The site on this DUF7768 domain-containing protein posed a mixed chemical problem: a binder had to cover a strand and its adjoining loops, where nonpolar side chains and polar backbone groups lay close together, while accommodating acidic and basic residues on either side.

Target sequence: MIYICSPYKAKDEETLQRNIEYARELTREALLRGESPVTVHLYMTQCLNETEQQERELGLAAGREIIPRCDAVMVGVRHGISAGMKAEIDFARRCGVPVQYIQE

Starting minibinder, 81 residues: GLYVPEGEFPFDPEGVSREDLRAYIRARRRSRRASRRVEELLESGEASEEEKRRAFRELEKRARRTIRVIRRIKAKQRAAQ

Co-folded model of the target and the binder:
């Protein structure tokens, strides 16, 4: 099981759609490599209102629950590394989960 | 050799062989070092493309090693159930 880490926080609709499409690309890449990707922010942004602090915290807690159960974190760096991504990377390291980077 | 880590493991360390635990700790240390190197190069903005490619290849190598060790340990734990 591979955790997909990429940007999801967006200041406008166009950036949000860009982030969603990139997350889909990373998920496809992982599937084609024979991995089982978990792309939490793809479905959390559809099920939760991230402007609500309580619901944002639930989404973050889901990531913290899932990362330690993964074999690796795959980080997509096409659009940079956000503060949220850095927090997930740091948490993966603390849990002893290896981090891989995808330059595309 | 001394292997006792202070951090969490992505598997239950109870009952893991001494050899497997050492292999994991060594692989993890190398992977963390390679990962920090990649982050430094991305943050600097001054690294050449060749430096970046070399750092990414090294991290991929170290991360794959760590993944193999994790999967080997998890497979042994499943077989013991």
């Amino acid at each position: 099981m591979i955790y997909i880490c990429s940007p999801y926080k967006a200041k406008d609709e166009e950036t949000l759609q860009r982030n969603i499409e990139y997350a889909r690309e990373l998920t496809r890449e992982a599937l084609l490599r024979g991995e089982s990707p978990v792309t939490v922010h793809l479905y959390m942004t559809q099920c939760l209102n991230e402007t609500e602090q309580q619901e944002r915290e639930l989404g973050l807690a889901a990531g913290r629950e899932i990362i330690p159960r993964c074999d690796a974190v795959m980080v997509g760096v096409r659009h940079g590394i956000s503060a949220g991504m850095k927090a997930e990377i740091d948490f993966a390291r603390r849990c002893g989960v290896p981090v891989q980077y995808i330059q595309e | 050799g001394l292997y006792v880590p202070e951090g969490e493991f992505p598997f239950d360390p109870e009952g893991v062989s001494r050899e497997d635990l050492r292999a994991y700790i060594r692989a993890r240390r190398r992977s963390r070092r390679a990962s920090r190197r990649v982050e430094e190069l991305l943050e600097s903005g001054e690294a050449s493309e060749e430096e970046k490619r070399r750092a990414f290849r090294e991290l991929e190598k170290r991360a794959r090693r760590t993944i193999r060790v994790i999967r080997r340990i998890k497979a042994k734990q499943r077989a013991a159930q």

All structures here were predicted, and every outcome was computed from their interfaces rather than measured.

In the starting model, the binder's second helix lay along the target from Pro98 to Gln103 and offered basic side chains to target Glu35 and Asp71. The first helix met target Arg93, Gly96 and Tyr101, while the binder's N-terminal loop also rested on Gly96.

The first variant had leucine in place of Gly7, a loop residue that grazed target Arg94, and serine in place of Ile70, which lay against target Pro98 from the second helix. The modelled interface deteriorated sharply, and no reliable binding arrangement emerged. Losing nonpolar cover over the proline was a plausible cause, as was losing the glycine's flexibility.

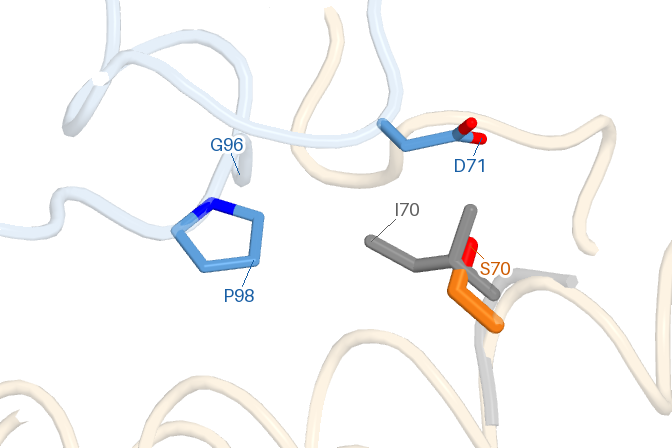
Serine (orange) in place of binder Ile70 (gray), with target Asp71, Gly96 and Pro98 in blue. Each close-up shows one of several predicted models, with close polar atoms joined by dashes; the text goes by what most predictions agree on, which may be fewer bonds.

On the second helix came tryptophan in place of Ala63, which touched target Gln100, and methionine in place of Lys74, which paired with target Asp71 and hydrogen-bonded to the Arg69 backbone. The predicted effect was strongly negative, leaving the binder's position uncertain. The indole may have been too large for the space, and methionine could supply neither of the lysine's polar interactions.

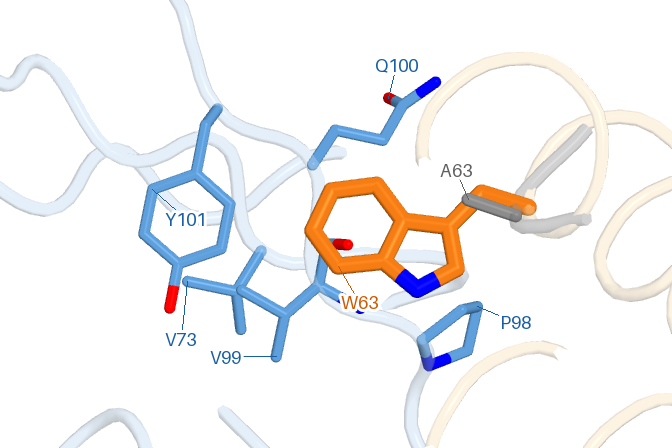
Tryptophan in place of Ala63, superposed on the earlier pose, with target Pro98, Val99 and Gln100.

Next, arginine in place of Ser35, a first-helix residue hydrogen-bonded to target Arg93, accompanied serine in place of Ala63, beside target Gln100. The modelled interface deteriorated badly, with no dependable placement. Bringing two arginines together could have caused crowding and repulsion, although the new serine's share was unknown.

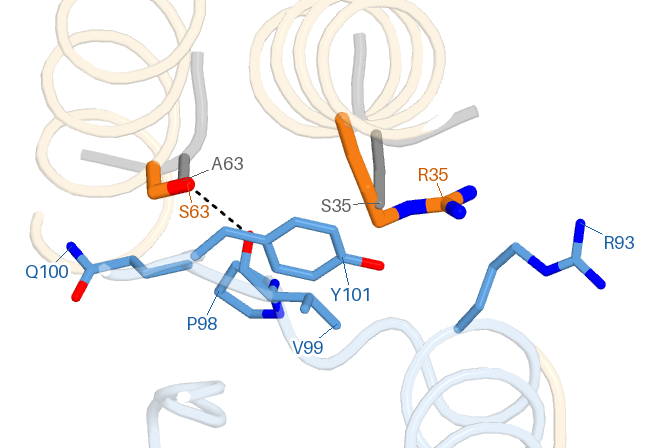
Arginine in place of Ser35 and serine in place of Ala63, near target Arg93, Gln100 and Tyr101.

Another variant put glutamate in place of Phe56, which contacted target Tyr101 and Gln103, and leucine in place of Ile67, which contacted target Ala72 and Pro98. These second-helix substitutions had a large negative predicted effect, and the complex became ill-defined. Trading an aromatic ring for a carboxylate, which is costly to bury, seemed the likelier cause, but leucine's different branching could also have mattered.

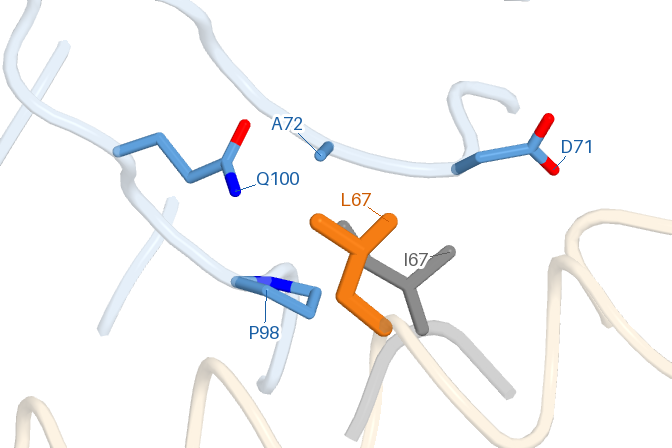
Leucine in place of Ile67, with target Asp71, Ala72 and Pro98.

Glutamine in place of both Glu39 and Glu43 neutralized two charges on the first helix. The former had made a salt bridge to target Arg93 while lying near the like charge of Asp90; the latter had only brushed target Lys86. The modelled interface deteriorated greatly, and its contacts could no longer be trusted. Perhaps attraction to the target's basic residues had outweighed the repulsion.

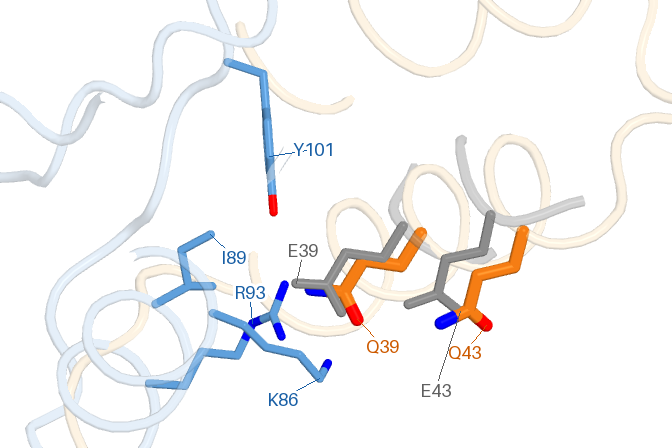
Glutamine in place of Glu39 and Glu43, overlaid on the earlier pose, with target Lys86, Arg93 and Tyr101.

Serine in place of Glu8, a loop residue that skimmed target Arg94, Cys95 and Gly96, was paired with alanine in place of Ser35, the hydrogen-bond partner of target Arg93. The modelled interface improved, and this variant replaced the starting design as the baseline. Ser8 settled against target Cys95, while Ala35 gave up the hydrogen bond and lightly touched target Tyr101. Binder Glu39 gained contact with that tyrosine and was no longer close to target Asp90, and binder Phe56 extended its reach to target Val77 and Ile102. The smaller side chains may have let the binder seat more closely, though neither could be credited alone.

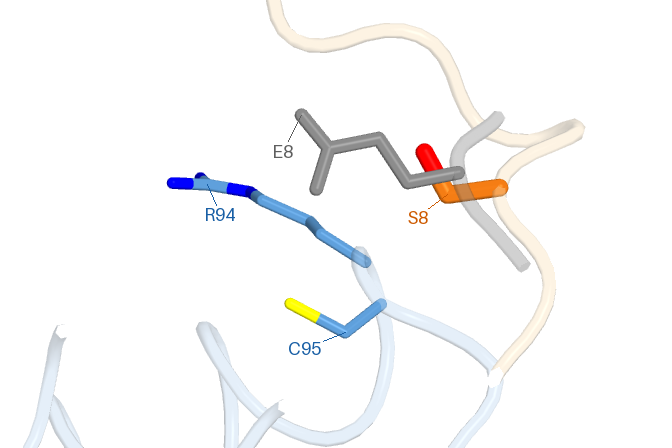
Serine in place of Glu8, beside target Arg94 and Cys95.

On this baseline came threonine in place of Arg28, a first-helix residue in marginal contact with target Gly96, and methionine in place of Ala63, against target Gln100. The predicted effect was heavily negative, and the binder found no well-defined position. As with tryptophan, methionine may have needed more room than existed between helix and strand.

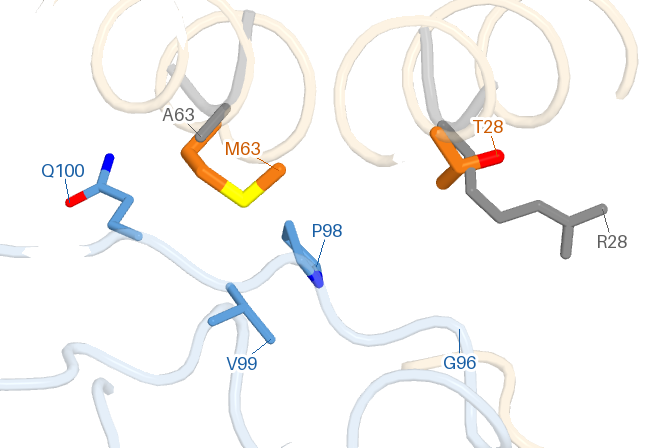
Methionine in place of Ala63 and threonine in place of Arg28, overlaid on the earlier pose, with target Gly96, Pro98 and Gln100.

Methionine in place of Ala63, facing target Gln100, was also combined with glutamate in place of Lys74, the salt-bridge partner of target Asp71. The modelled interface deteriorated severely, without a credible docking geometry. Charge reversal probably set one carboxylate against another, compounding any crowding by the methionine.

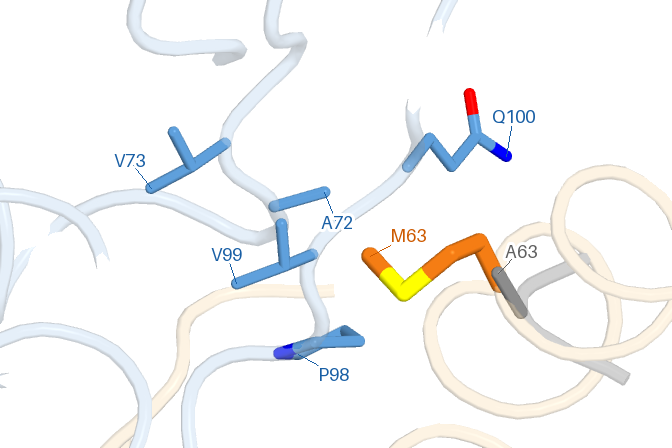
Methionine in place of Ala63, superposed on the earlier pose, with target Ala72, Pro98 and Gln100.

The next variant carried aspartate in place of Pro10, the loop residue resting on target Gly96, and arginine in place of Ala35, at the edge of target Tyr101. The predicted effect was markedly negative, and no trustworthy complex resulted. Arginine at binder position 35 was again suspect, given target Arg93 nearby, but removing the proline could equally have loosened the loop.

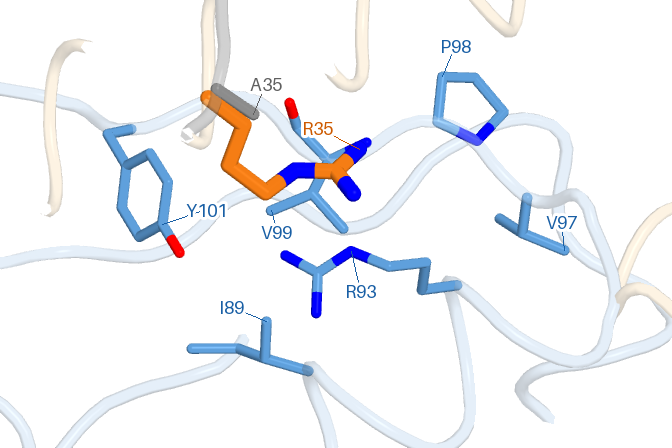
Arginine in place of Ala35, laid over the earlier pose, with target Ile89, Arg93 and Tyr101.

Within the loop, isoleucine in place of Phe9, which grazed target Cys95, went with tryptophan in place of Pro10, on target Gly96. The modelled interface deteriorated substantially, leaving the binding mode unresolved. A compact, rigid proline may have suited this patch of target backbone better than a bulky indole.

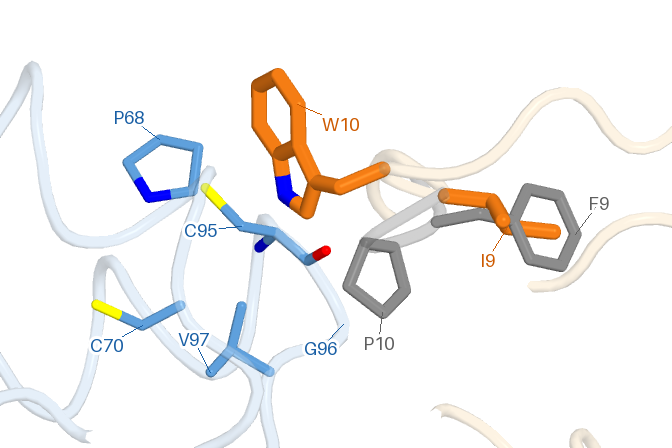
Tryptophan in place of Pro10 and isoleucine in place of Phe9, near target Pro68, Cys95 and Gly96.

Lysine in place of Phe9, at the fringe of target Cys95, was then combined with arginine in place of Phe56, which lay against target Val77, Tyr101, Ile102 and Gln103. The predicted effect was strongly negative, although the binder could still be placed. Lys9 kept the faint cysteine contact, whereas Arg56 retained only target Gln103, now with a hydrogen bond. Binder Leu59 lost target Gln100, and binder Val4 picked up target Phe91. The pattern suggested that a polar link was poor compensation for the phenyl ring's broad packing.

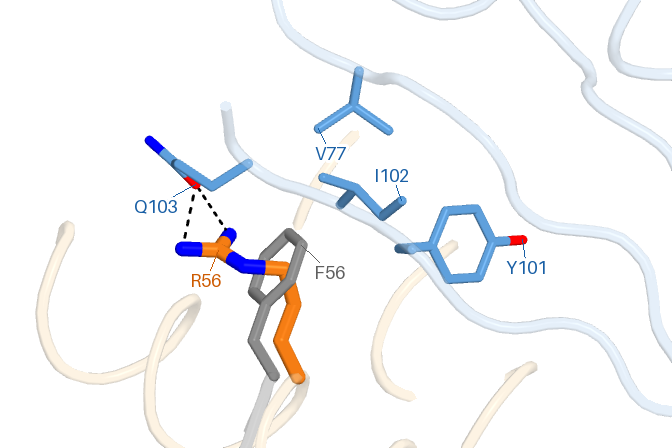
Arginine in place of Phe56, with target Val77, Tyr101, Ile102 and Gln103.

Two arginines changed next, with glutamine in place of Arg32 and isoleucine in place of Arg71. The first had leaned on target Arg93 and bonded to its backbone; the second had formed salt bridges with target Glu35 and Asp71. A large deterioration of the modelled interface followed, with no settled orientation. Isoleucine could not complement the acidic patch, and glutamine may have been too short to reach the backbone.

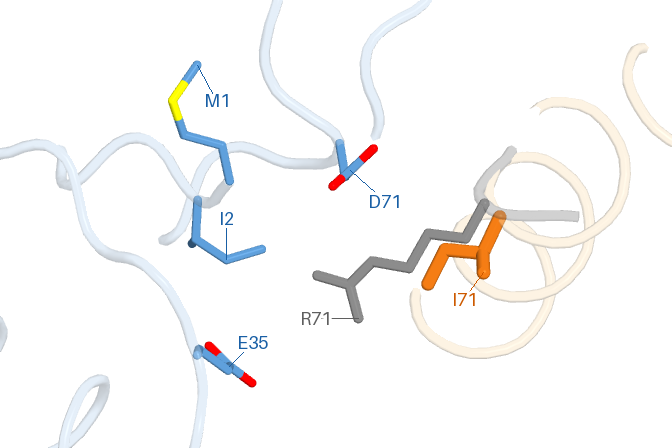
Isoleucine in place of Arg71, with target Met1, Ile2, Glu35 and Asp71.

Another loop variant had leucine in place of Phe9 and lysine in place of Pro10, the neighbours of target Cys95 and Gly96 respectively. Its predicted effect was very negative, and the docking was too uncertain to interpret. Loss of the proline's backbone restraint would fit the results with aspartate, tryptophan and lysine alike, although each came with a second substitution.

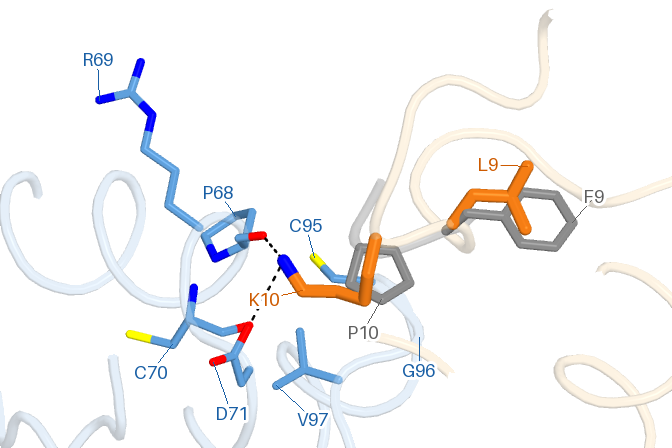
Lysine in place of Pro10 and leucine in place of Phe9, near target Arg69, Cys95 and Gly96.

Phenylalanine in place of Arg28, which scarcely reached target Gly96, was tried with arginine in place of Lys74, which paired with target Asp71. The predicted effect was positive, and both substitutions entered the baseline. Phe28 spread over target Gly96, Val97 and Pro98, while Arg74 kept the salt bridge and added hydrogen bonds to the backbone of target Pro68 and Cys70. Binder Ser8 gained a main-chain hydrogen bond with target Arg94, and binder Glu60 met target Gln100, though binder Arg32 lost its bond to the target's Arg93 backbone. Both changes plausibly helped, since a flat ring can cover a shallow surface and a guanidinium group can serve several acceptors at once.

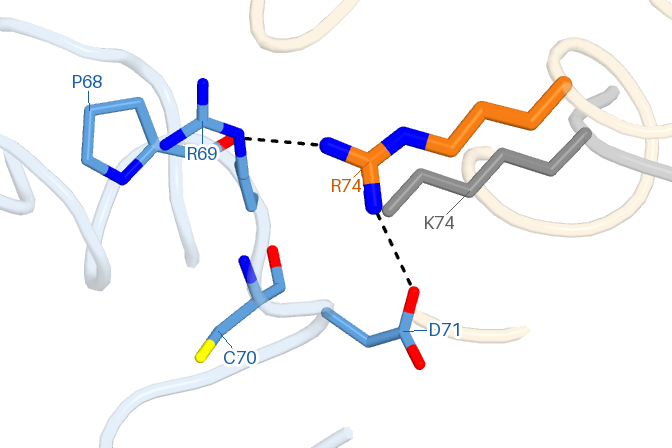
Arginine in place of Lys74, with target Pro68, Arg69, Cys70 and Asp71.

The second helix then received tyrosine in place of Arg64, which sat near the like charge of target Arg33, and tryptophan in place of Ile70, on target Pro98. The modelled interface deteriorated steeply, and no convincing arrangement remained. Crowding at the proline may have overwhelmed any relief from repulsion. Together with the earlier serine, this hinted that binder position 70 needed a medium-sized nonpolar residue.

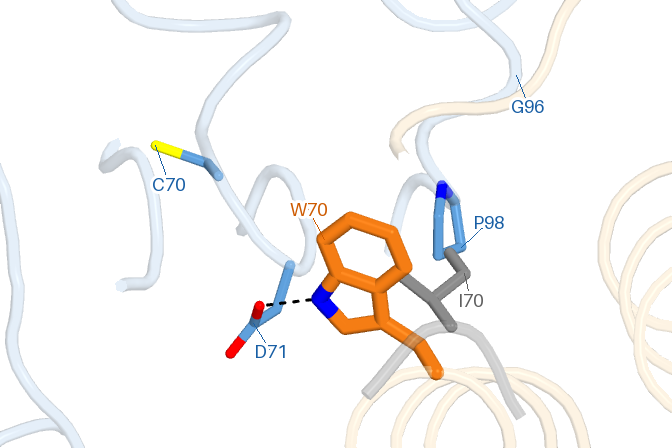
Tryptophan in place of Ile70, near target Asp71, Gly96 and Pro98.

Asparagine in place of Leu59, which lay against target Gln100 and Tyr101, came with valine in place of Ile67, by then touching target Asp71 and Ala72. The modelled interface improved, making this the new baseline. Asn59 hydrogen-bonded to the backbone of target Val99 and Tyr101, Val67 kept only the aspartate contact, and binder Ala63 regained contact with target Gln100. An amide offers both a donor and an acceptor, so it probably suited the strand's available backbone groups, though the smaller valine may also have eased the fit.

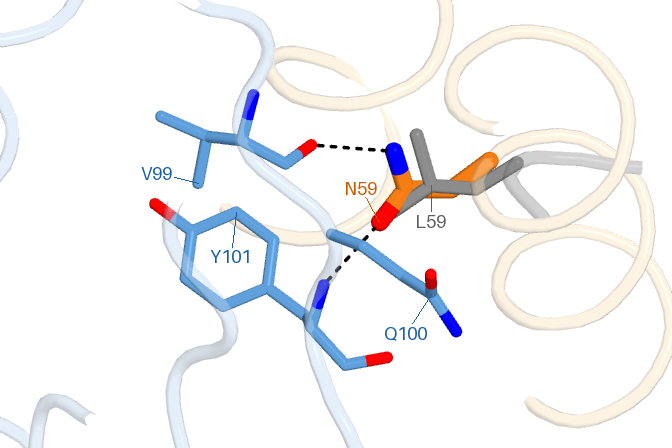
Asparagine in place of Leu59, alongside target Val99, Gln100 and Tyr101.

Alanine in place of Val4, a loop residue that brushed target Cys95, was paired with isoleucine in place of Glu39, which formed a salt bridge with target Arg93 and both touched and hydrogen-bonded to target Tyr101. The modelled interface was essentially unchanged, and the baseline was retained. Ile39 kept only the packing against the tyrosine, while binder Glu6 took over the bridge to Arg93. Binder Phe28 lost target Pro98, and binder Arg64 came near target Arg33. The replacement bridge may explain why losing this charge was tolerated here but not in the double-glutamine variant.

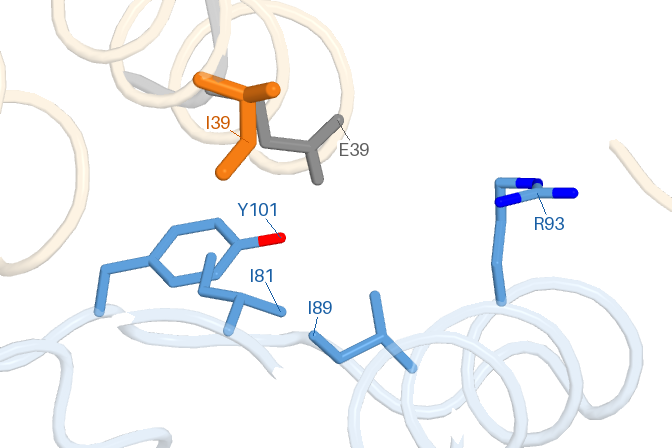
Isoleucine in place of Glu39, with target Ile81, Ile89, Arg93 and Tyr101.

The best design therefore carried Ser8, Phe28, Ala35, Asn59, Val67 and Arg74. Its interface was confidently predicted and greatly improved over the starting model.

Final sequence: GLYVPEGSFPFDPEGVSREDLRAYIRAFRRSRRAARRVEELLESGEASEEEKRRAFRENEKRARRTVRVIRRIRAKQRAAQ

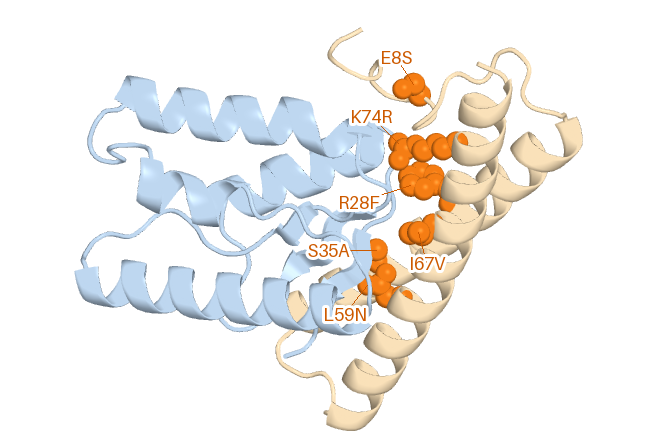
The final complex, with the target in pale blue, the binder in pale orange and side chains that differ from the start as orange spheres.

Because substitutions came in pairs, preferences at single positions remained inferences. Along the target's Gly96 to Gln103 stretch, the predictions favored aromatic rings at binder positions 28 and 56, an amide at 59 to bond with the strand backbone, and isoleucine at 70 over the proline. They favored compact residues where the helices approached the target, with alanine at 35 and 63 and valine at 67. Around target Glu35 and Asp71, they favored binder arginines at 71 and 74, the latter also reaching backbone carbonyls. The binder's loop did best with serine at 8 and proline at 10, while position 39 accepted either glutamate or isoleucine against target Tyr101. The changes to avoid, by these predictions, were bulk at binder positions 35, 63 and 70, a charge at 56, loss of the loop proline, and removal of the positive charges facing the target's acidic patch.